# Mutations in an antibody Fv against a BON domain-containing protein

The target is a BON domain-containing protein from Paraburkholderia sprentiae.

Target sequence: MSGGAGAAADVEQRAQILPTEPSTRAHKHLAANKADRKLDSSVNKALARADGLDAQNIHVQAKNGEVTLHGSVPEQSQINRATDVASGVKGVTSVKNALKSEPAGN

Starting Fv, with VH and VL each numbered sequentially: VH: QVQLVQSGAEVKKPGSSVKVSCKASGGTFSLGQLGWVRQAPGQGLEWMGVIYYALGETDYPQRFQGRVTITADESTATAYMELRSLRSDDTAVYYCARHLVSETVSNALAYWGQGTLVTVSS VL: DIQMTQSPSSLSASVGDRVTITCRASDMISDDVNWYQHKPGEAPKLLIYSASNLHTGVPSRFSGSGSGTDFTLTINNLQPEDFATYYCQQSKSYPLSFGGGTKVEIK

Predicted starting complex, target first:
């Protein structure tokens, strides 16, 4: 891997506290500021309304415009879909995709 | 790959408006963040604003406040930029471009339409 | 708003030359700089993103460097197809802004 990643590269993790998915000790215990909470809400709303995406097991962490997606989706194709949807939310400056594909509706 | 095809050249009078279309084609498409950039003759590139496809929000530089509206039609994969109250210094080539945001790409304009010449003259 | 000051505004060079173009931001922007090539009658093309990363399909003779406020685009072994205008663009904050451009002309 020379010269870094292409435009479709997966994102690295930066985390903000979510109710169900801690990422790091520091991010677990930080009080989210108003902008981070608004961004978290906007990304969750976008994921929930997106066609072709089962967002039930997606956990969003937003910090200073950096969004990390944790959890799972039922099909591999939905991993890239989730990144595309999140990248189209106002305020998102990067997207780290840490999703897994888990068939059978987890 | 994503292809962006724009509407044809236009000649307009001062005080009128123009609406330029940008249709995405060529495979799976998401508008994501779709921006507009113009270049007046002998000038550099100027960013005009963006639409965020996921929730339909927009962002515009102050200099275009009140004059530009960017919209999208999901069913046709087409975005539109409308510029109102045209002046002669709005003569330019107008481009649509897809903003890319990822872990390693910080809001770069990676895919561009072919450009639309708008001429504003009396 | 963040202004990008690009220099030189133009330069003359020969095939095979090494060309260096600089861009300075009015505020700290870490590595949030992209570089474009623009030829008359064509749309701009992305060359470098995030200060130093080559976009897919860009020849390795192009390179970018810098962080903070000072950034450089370097073209090694200049080729006939490289005669164009080059722009830097900051992506730290909206509104996005471009440098004034550097026209690279054949000597």
């Amino acid at each position: 891997m020379s010269g870094g990643a292409g435009a479709a590269a997966d994102v690295e993790q930066r985390a903000q506290i979510l109710p169900t998915e801690p990422s790091t000790r520091a991010h677990k215990h930080l009080a989210a500021n108003k902008a981070d909470r608004k961004l978290d809400s906007s990304v969750n709303k976008a994921l929930a309304r997106a066609d072709g995406l089962d967002a039930q097991n997606i956990h969003v962490q937003a910090k200073n415009g950096e969004v990390t997606l944790h959890g799972s989706v039922p099909e591999q194709s939905q991993i890239n879909r989730a990144t595309d949807v999140a990248s189209g939310v106002k305020g998102v400056t990067s997207v780290k995709n840490a999703l897994k594909s888990e068939p059978a509706g987890n | 790959q994503v292809q962006l095809v724009q509407s044809g050249a236009e000649v307009k009078k001062p005080g009128s408006s123009v609406k330029v279309s940008c249709k995405a084609s060529g495979g799976t498409f998401s508008l994501g963040q779709l921006g507009w950039v113009r270049q007046a003759p002998g000038q550099g590139l100027e960013w005009m604003g963006v639409i965020y496809y996921a929730l339909g929000e927009t962002d515009y530089p102050q200099r275009f406040q009140g004059r530009v509206t960017i919209t999208a039609d999901e069913s046709t994969a087409t975005a539109y930029m409308e510029l109102r109250s045209l002046r002669s210094d709005d003569t330019a080539v107008y481009y649509c471009a897809r903003h890319l945001v990822s872990e390693t790409v910080s809001n770069a304009l990676a895919y561009w339409g072919q450009g639309t010449l708008v001429t504003v003259s009396s | 708003d963040i202004q990008m000051t690009q220099s030189p505004s133009s330069l003359s060079a020969s095939v095979g030359d090494r060309v260096t173009i600089t861009c300075r931001a009015s505020d700290m922007i870490s590595d949030d700089v992209n570089w474009y090539q623009h030829k008359p009658g064509e749309a701009p093309k992305l060359l470098i993103y995030s200060a130093s990363n080559l976009h897919t399909g860009v020849p390795s003779r192009f390179s970018g460097s810098g962080s903070g406020t000072d950034f450089t685009l370097t073209i090694n072994n200049l080729q006939p197809e490289d005669f164009a205008t080059y722009y830097c663009q900051q992506s730290k904050s909206y509104p996005l802004s471009f440098g004034g451009g550097t026209k690279v002309e054949i000597k």

Every structure and binding effect described here is computed rather than measured.

1. Taken as a pair, VH L55V+S102P appears to strongly disfavor predicted binding. In the starting reference, VH Leu55 in CDR-H2 rests against target helix residues Ser42, Lys45, Ala46 and Arg49, while VH Ser102 in CDR-H3 grazes target Thr93, Ser94 and Val95. The variant cannot be placed reliably. Valine may lack the reach, or proline may distort its loop.

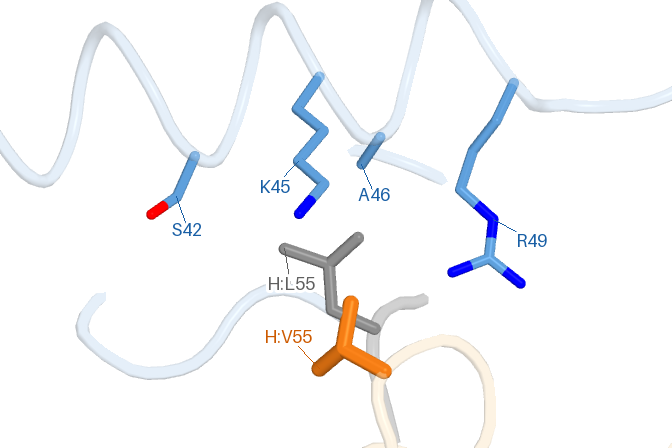
VH L55V is overlaid on the earlier pose beside target Ser42, Lys45, Ala46 and Arg49, with the old side chain gray, the new orange and the target blue. Only one of the repeated predictions is pictured each time, with dashes for its possible hydrogen bonds; the text follows the consensus of the predictions, so the two can differ.

2. When VH L31G + VL D32F is introduced, predicted binding improves, making this the reference. VH Leu31 in CDR-H1 has no stable contact, whereas glycine lightly meets target Arg81, Asp84 and Val85. The pose moves, VH Gly32 gains a backbone hydrogen bond with target Asp84, and VH Tyr52 reaches target Gly88. Less bulk may let the loop approach, although VL position 32, without lasting contact in either form, could contribute indirectly.

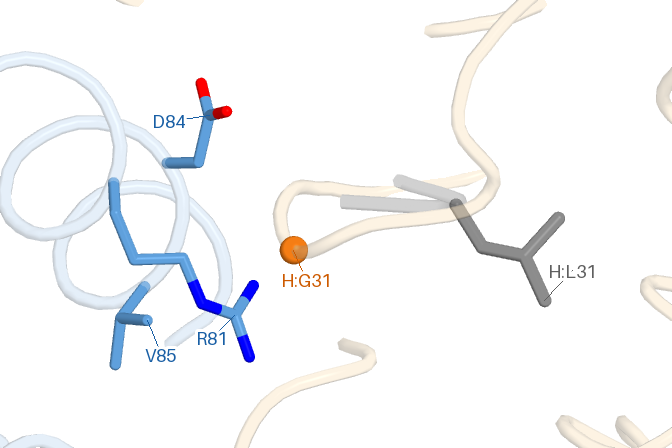
VH L31G is shown on the new pose with target Arg81, Asp84 and Val85.

3. Here's what VH T58W + VL K92Y does: it sharply lowers predicted affinity. VH Thr58 only brushes target Lys90, and VL Lys92 in CDR-L3 has no regular partner. With the two aromatics, no dependable pose emerges, which these sparse contacts do not explain.

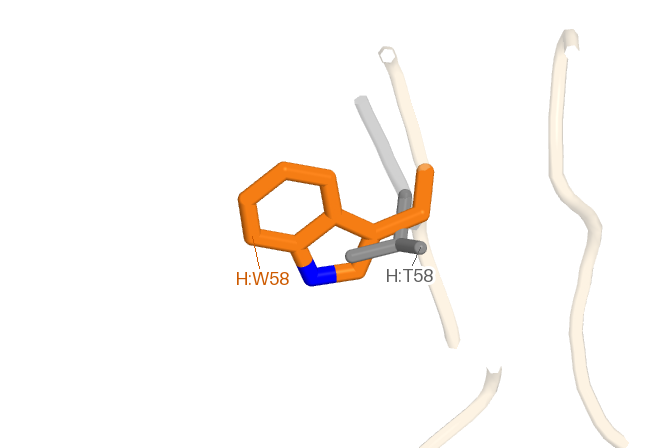
VH T58W is overlaid on the earlier pose, with no target residue near enough to draw.

4. Once VH A54L+L55M is introduced, the modelled interaction weakens greatly. VH Ala54 sits against target Gly88 and Val89, sharing a backbone hydrogen bond with the glycine; leucine meets target Ala46 instead. VH Met55 retains only target Arg49, and CDR-H3 loses contacts with target Ser87 and Val95 as the binder shifts. CDR-H2 may fit too closely here to accept these side chains.

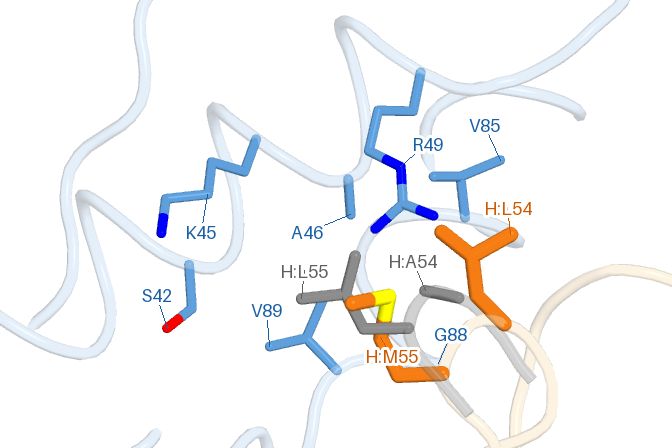
VH A54L+L55M is shown with target Ala46, Arg49, Gly88, Val89 and their neighbors.

5. Taken together, VH Y52M+E57M appears to heavily disfavor computed binding. VH Tyr52 lies along target Gly88, Val89 and Lys90, and VH Glu57 lies against the same lysine. The variant has no trustworthy pose, perhaps because flexible methionines supply neither a broad ring nor a complementary charge.

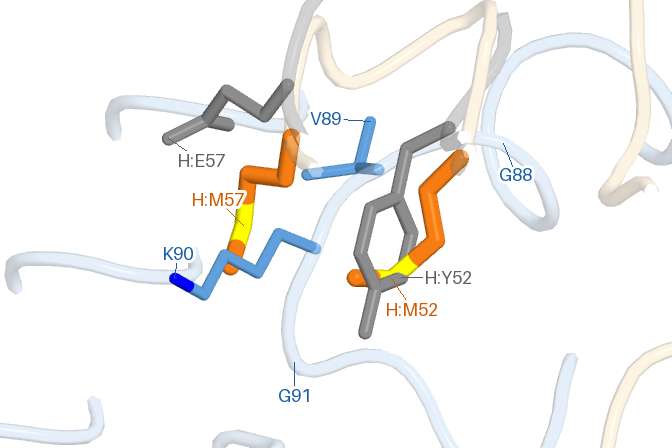
VH Y52M+E57M is overlaid on the earlier pose beside target Gly88 through Gly91.

6. When VH S30A+S106D enters the reference, predicted binding declines steeply. VH Ser106 in CDR-H3 hydrogen-bonds to the backbone of target Thr93, which aspartate merely skims, possibly because it cannot donate as a hydroxyl can. VH position 30 goes from light contact to a backbone hydrogen bond to target Arg81, but the pose changes and VH Ser102 loses its backbone bond with target Val95.

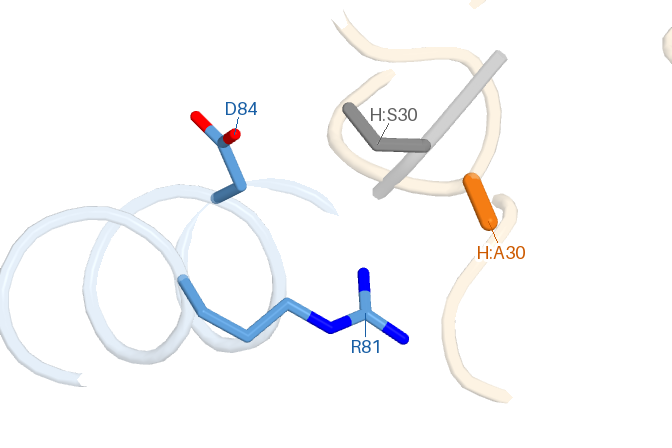
VH S30A is shown with target Arg81 and Asp84.

7. Here's what VH Y52K+S106W does: it greatly lowers expected affinity, leaving no reliable pose. Lysine replaces the ring beside target Lys90 with a like charge, and tryptophan replaces the small hydroxyl group bonded to target Thr93 with considerable bulk. Either could be responsible.

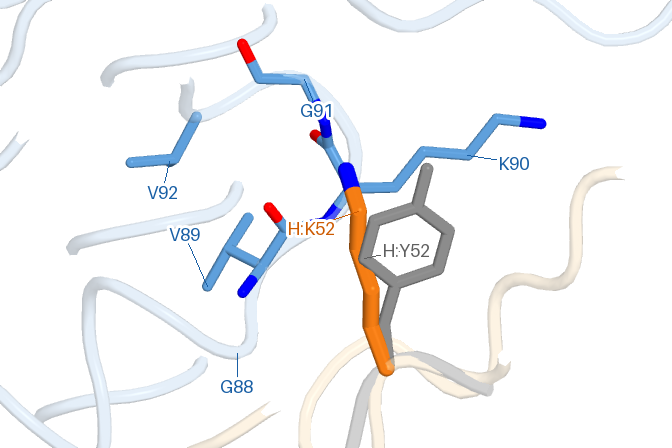
VH Y52K is overlaid on the earlier pose beside target Gly88 through Val92.

8. Once VH G32S+S102A is in place, the predicted interaction weakens markedly. VH Gly32 and Ser102 bond backbone to backbone with target Asp84 and Val95, respectively, and both bonds fade to glancing contacts in a shifted pose. Because neither bond uses a side chain, altered loop shape or crowding is a plausible cause.

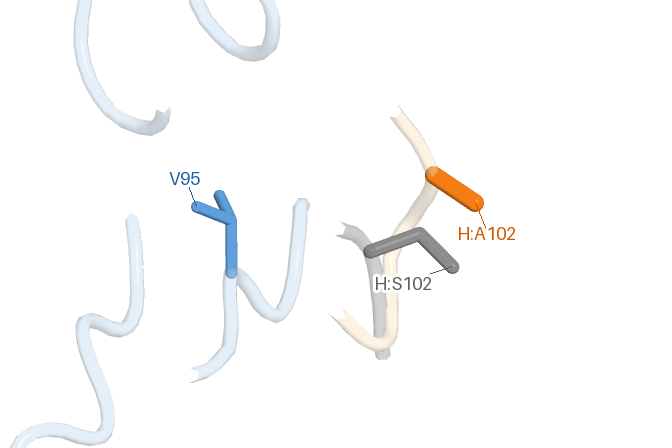
VH S102A is shown with target Val95.

9. Taken as a pair, VH Y52E + VL Y94T appears to strongly disfavor modelled binding. It removes one ring from target Gly88, Val89 and Lys90 and another, in CDR-L3, from target Gly3. No convincing pose remains, suggesting that an acid near target Lys90 cannot make up for the lost aromatic surfaces.

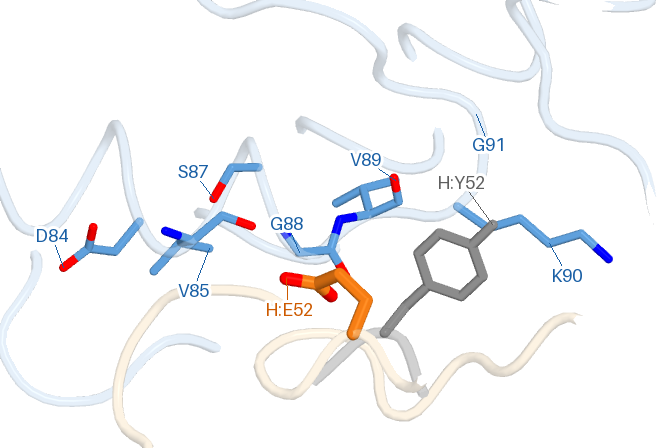
VH Y52E is overlaid on the earlier pose beside target Gly88, Val89, Lys90 and their neighbors.

10. When VH Q33R+E57D is introduced, predicted binding improves, and both mutations join the reference. VH Gln33 hydrogen-bonds to the backbone of target Ser87; arginine, longer and richer in donors, also reaches that of Val92. VH Asp57 keeps an acid against target Lys90. As the pose adjusts, VH Val101 leaves target Ser87 and VH Ser102 loses its bond with target Val95, so that bond seems dispensable. The arginine may drive the gain, but it is not tested alone.

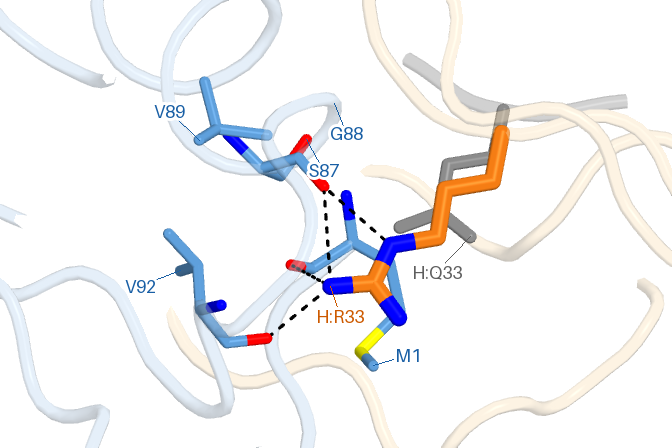
VH Q33R is shown with target Met1, Ser87, Gly88, Val89 and Val92.

11. Here's what VH A54S+S102D does: it lowers predicted affinity. In a shifted pose, VH Ser54 keeps the contacts with target Gly88 and trades packing against Val89 for a hydrogen bond to the Val85 backbone. VH Asp102 grazes target Thr83, as serine does, but no longer Ser2. These contacts do not clearly explain the decline.

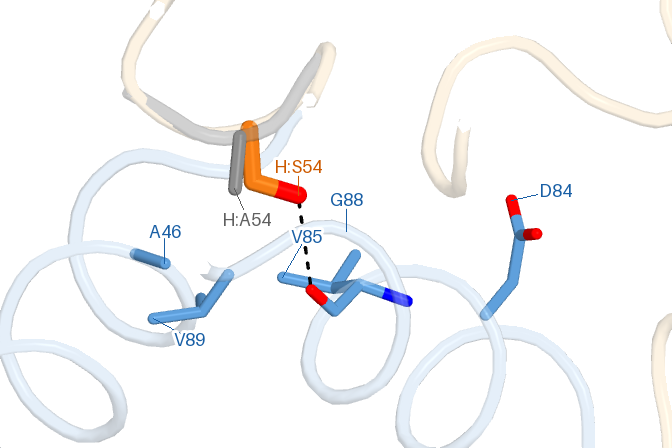
VH A54S is shown with target Ala46, Asp84, Val85, Gly88 and Val89.

12. Once VH A54S+L100V is introduced, the computed interaction strengthens, and this becomes the reference. VH Ser54 again bonds to the backbone of target Val85. VH position 100 has no persistent contact before or after, but the pose moves and VH Val101 settles against target Ser94. The contrast with variant 11 points to the partner mutations, leaving the serine's own contribution uncertain.

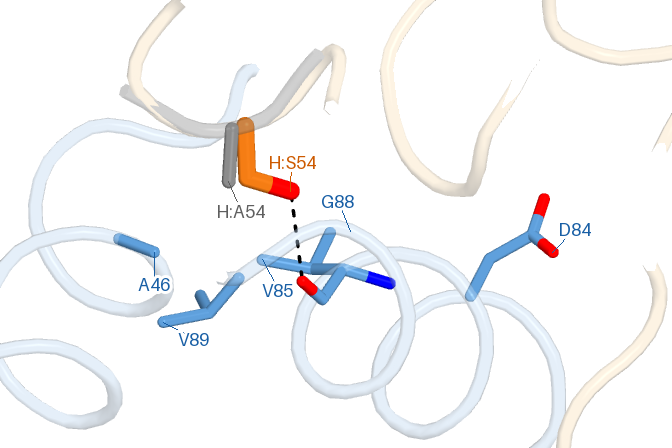
VH A54S is shown among target Ala46, Asp84, Val85, Gly88 and Val89.

13. Taken together, VH Y53F+A110L appears neutral for predicted binding and is not kept. Either ring at VH position 53 just brushes target Gly88, and position 110 stays without stable contact. VH Ser30 loses its backbone bond to target Arg81, VH Val101 leaves target Thr93, and VH Glu74 nears the like-charged target Asp51, all at little apparent net cost.

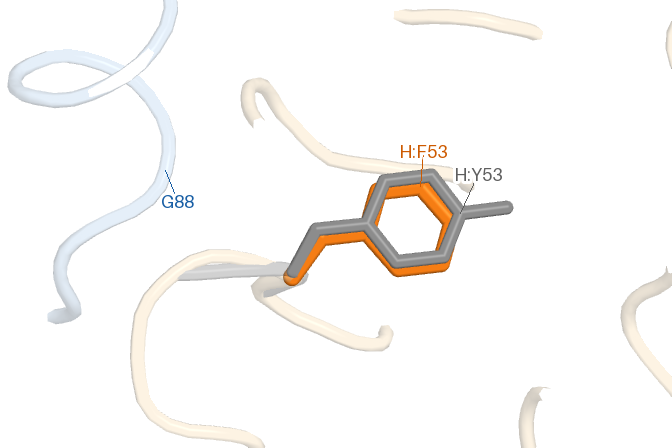
VH Y53F is shown with target Gly88.

14. When VH Y53F+E103S is introduced, predicted binding holds about steady, and the reference stands. Like the glutamate, VH Ser103 pairs its backbone with target Val95 and rests against Lys96, suggesting that this strand contact needs no charge. The VH Ser30 and Val101 losses of variant 13 recur.

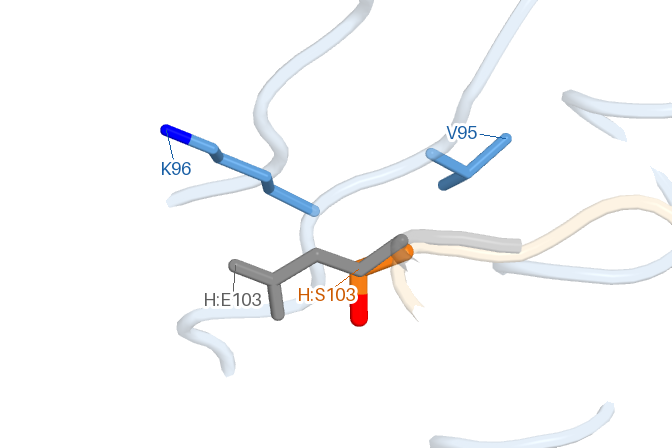
VH E103S is shown with target Val95 and Lys96.

15. Here's what VH R33I+L55M does: it sharply lowers modelled affinity. Isoleucine has no side-chain donor, so the bonds from VH Arg33 to target Ser87 and Val92 give way to faint contact with Ser87 and Gly88. VH Met55 stays on the helix but misses target Ser42, and VH Val101 leaves target Thr93. Both mutations may contribute.

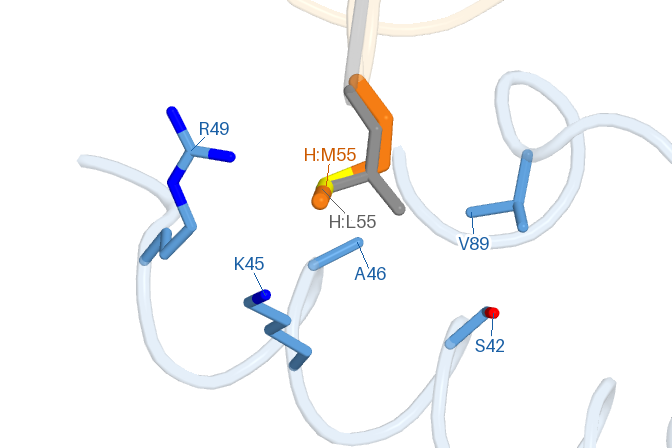
VH L55M is shown with target Ser42, Lys45, Ala46, Arg49 and Val89.

16. Once VH L55I+D57L is introduced, the predicted interaction weakens severely, with no credible pose. Isoleucine branches nearer the backbone than leucine and may fit the helix around target Ala46 poorly, while VH Leu57 removes a negative charge beside target Lys90.

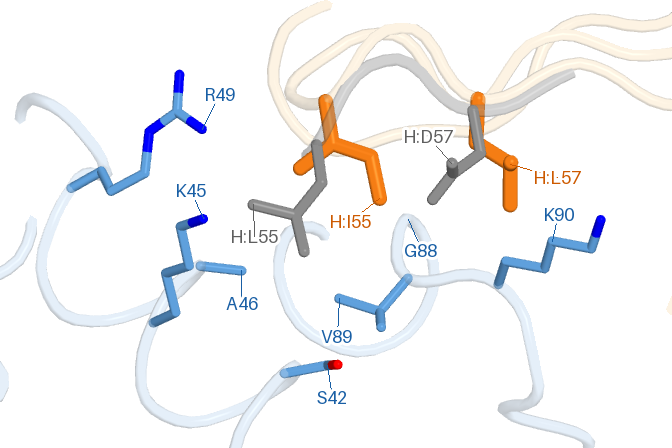
VH L55I+D57L is overlaid on the earlier pose beside target Lys45, Ala46, Arg49, Lys90 and their neighbors.

17. Taken as a pair, VH Y53F + VL D31S appears neutral for computed binding and is not carried forward. VH position 53 still skims target Gly88, and VL position 31 has no steady partner either way. Again VH Ser30 loses its backbone bond to target Arg81 and VH Glu74 approaches target Asp51. Three similar results suggest that the VH Tyr53 hydroxyl matters little.

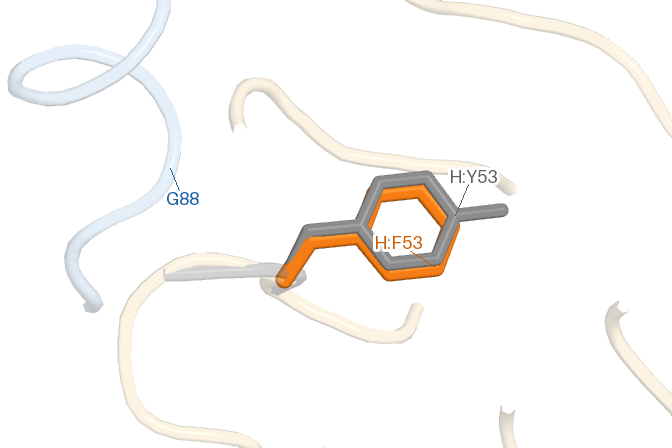
VH Y53F is shown beside target Gly88.

18. When VH D59L+E103L is introduced, predicted binding declines. VH Asp59 forms a salt bridge with target Lys90, which leucine only grazes. VH Leu103 still meets target Lys96 but loses the backbone bond with Val95, and the shifted pose takes VH Val101 off target Thr93. Either lost polar contact could account for the decline.

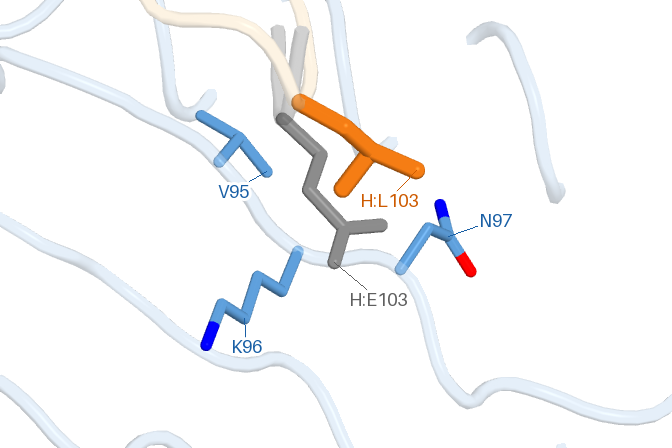
VH E103L is shown with target Val95, Lys96 and Asn97.

The best design is variant 12, carrying VH L31G+Q33R+A54S+E57D+L100V and VL D32F. It is predicted to bind far better than the start, with a confidently modelled interface.

Final sequence: VH: QVQLVQSGAEVKKPGSSVKVSCKASGGTFSGGRLGWVRQAPGQGLEWMGVIYYSLGDTDYPQRFQGRVTITADESTATAYMELRSLRSDDTAVYYCARHVVSETVSNALAYWGQGTLVTVSS VL: DIQMTQSPSSLSASVGDRVTITCRASDMISDFVNWYQHKPGEAPKLLIYSASNLHTGVPSRFSGSGSGTDFTLTINNLQPEDFATYYCQQSKSYPLSFGGGTKVEIK

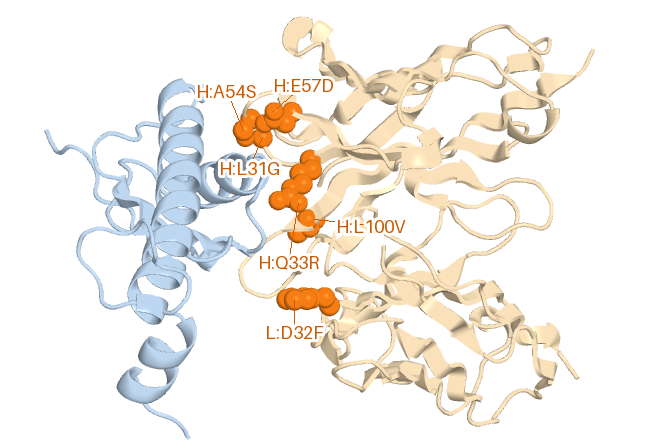
The final complex is shown with the target pale blue, the binder pale orange and side chains that differ from the start as orange spheres.

The predictions favor a VH surface that hydrogen-bonds to the target's exposed backbone: VH Gly32 to target Asp84, the long donor VH Arg33 to target Ser87 and Val92, a small residue such as VH Ser54 to target Val85 and Gly88, and glutamate or serine at VH position 103 to target Val95. They also favor aromatic VH Tyr52 along target Gly88 through Lys90, VH Leu55 against the helix, and VH Val101 against target Ser87, Thr93 and Ser94. Acids at VH positions 57 and 59 complement target Lys90, while VH Arg98 pairs with target Asp84 and VH Ser30 bonds to target Arg81.

Since mutations come in pairs, individual preferences remain inferences. The predictions argue most consistently against replacing VH Tyr52 with a nonaromatic residue or VH Leu55 with even a similar hydrophobe. They also discourage bulk at VH position 54, hydrophobic replacements at VH positions 33, 57 and 59, and disturbing the small residues VH Gly32, Ser102 and Ser106.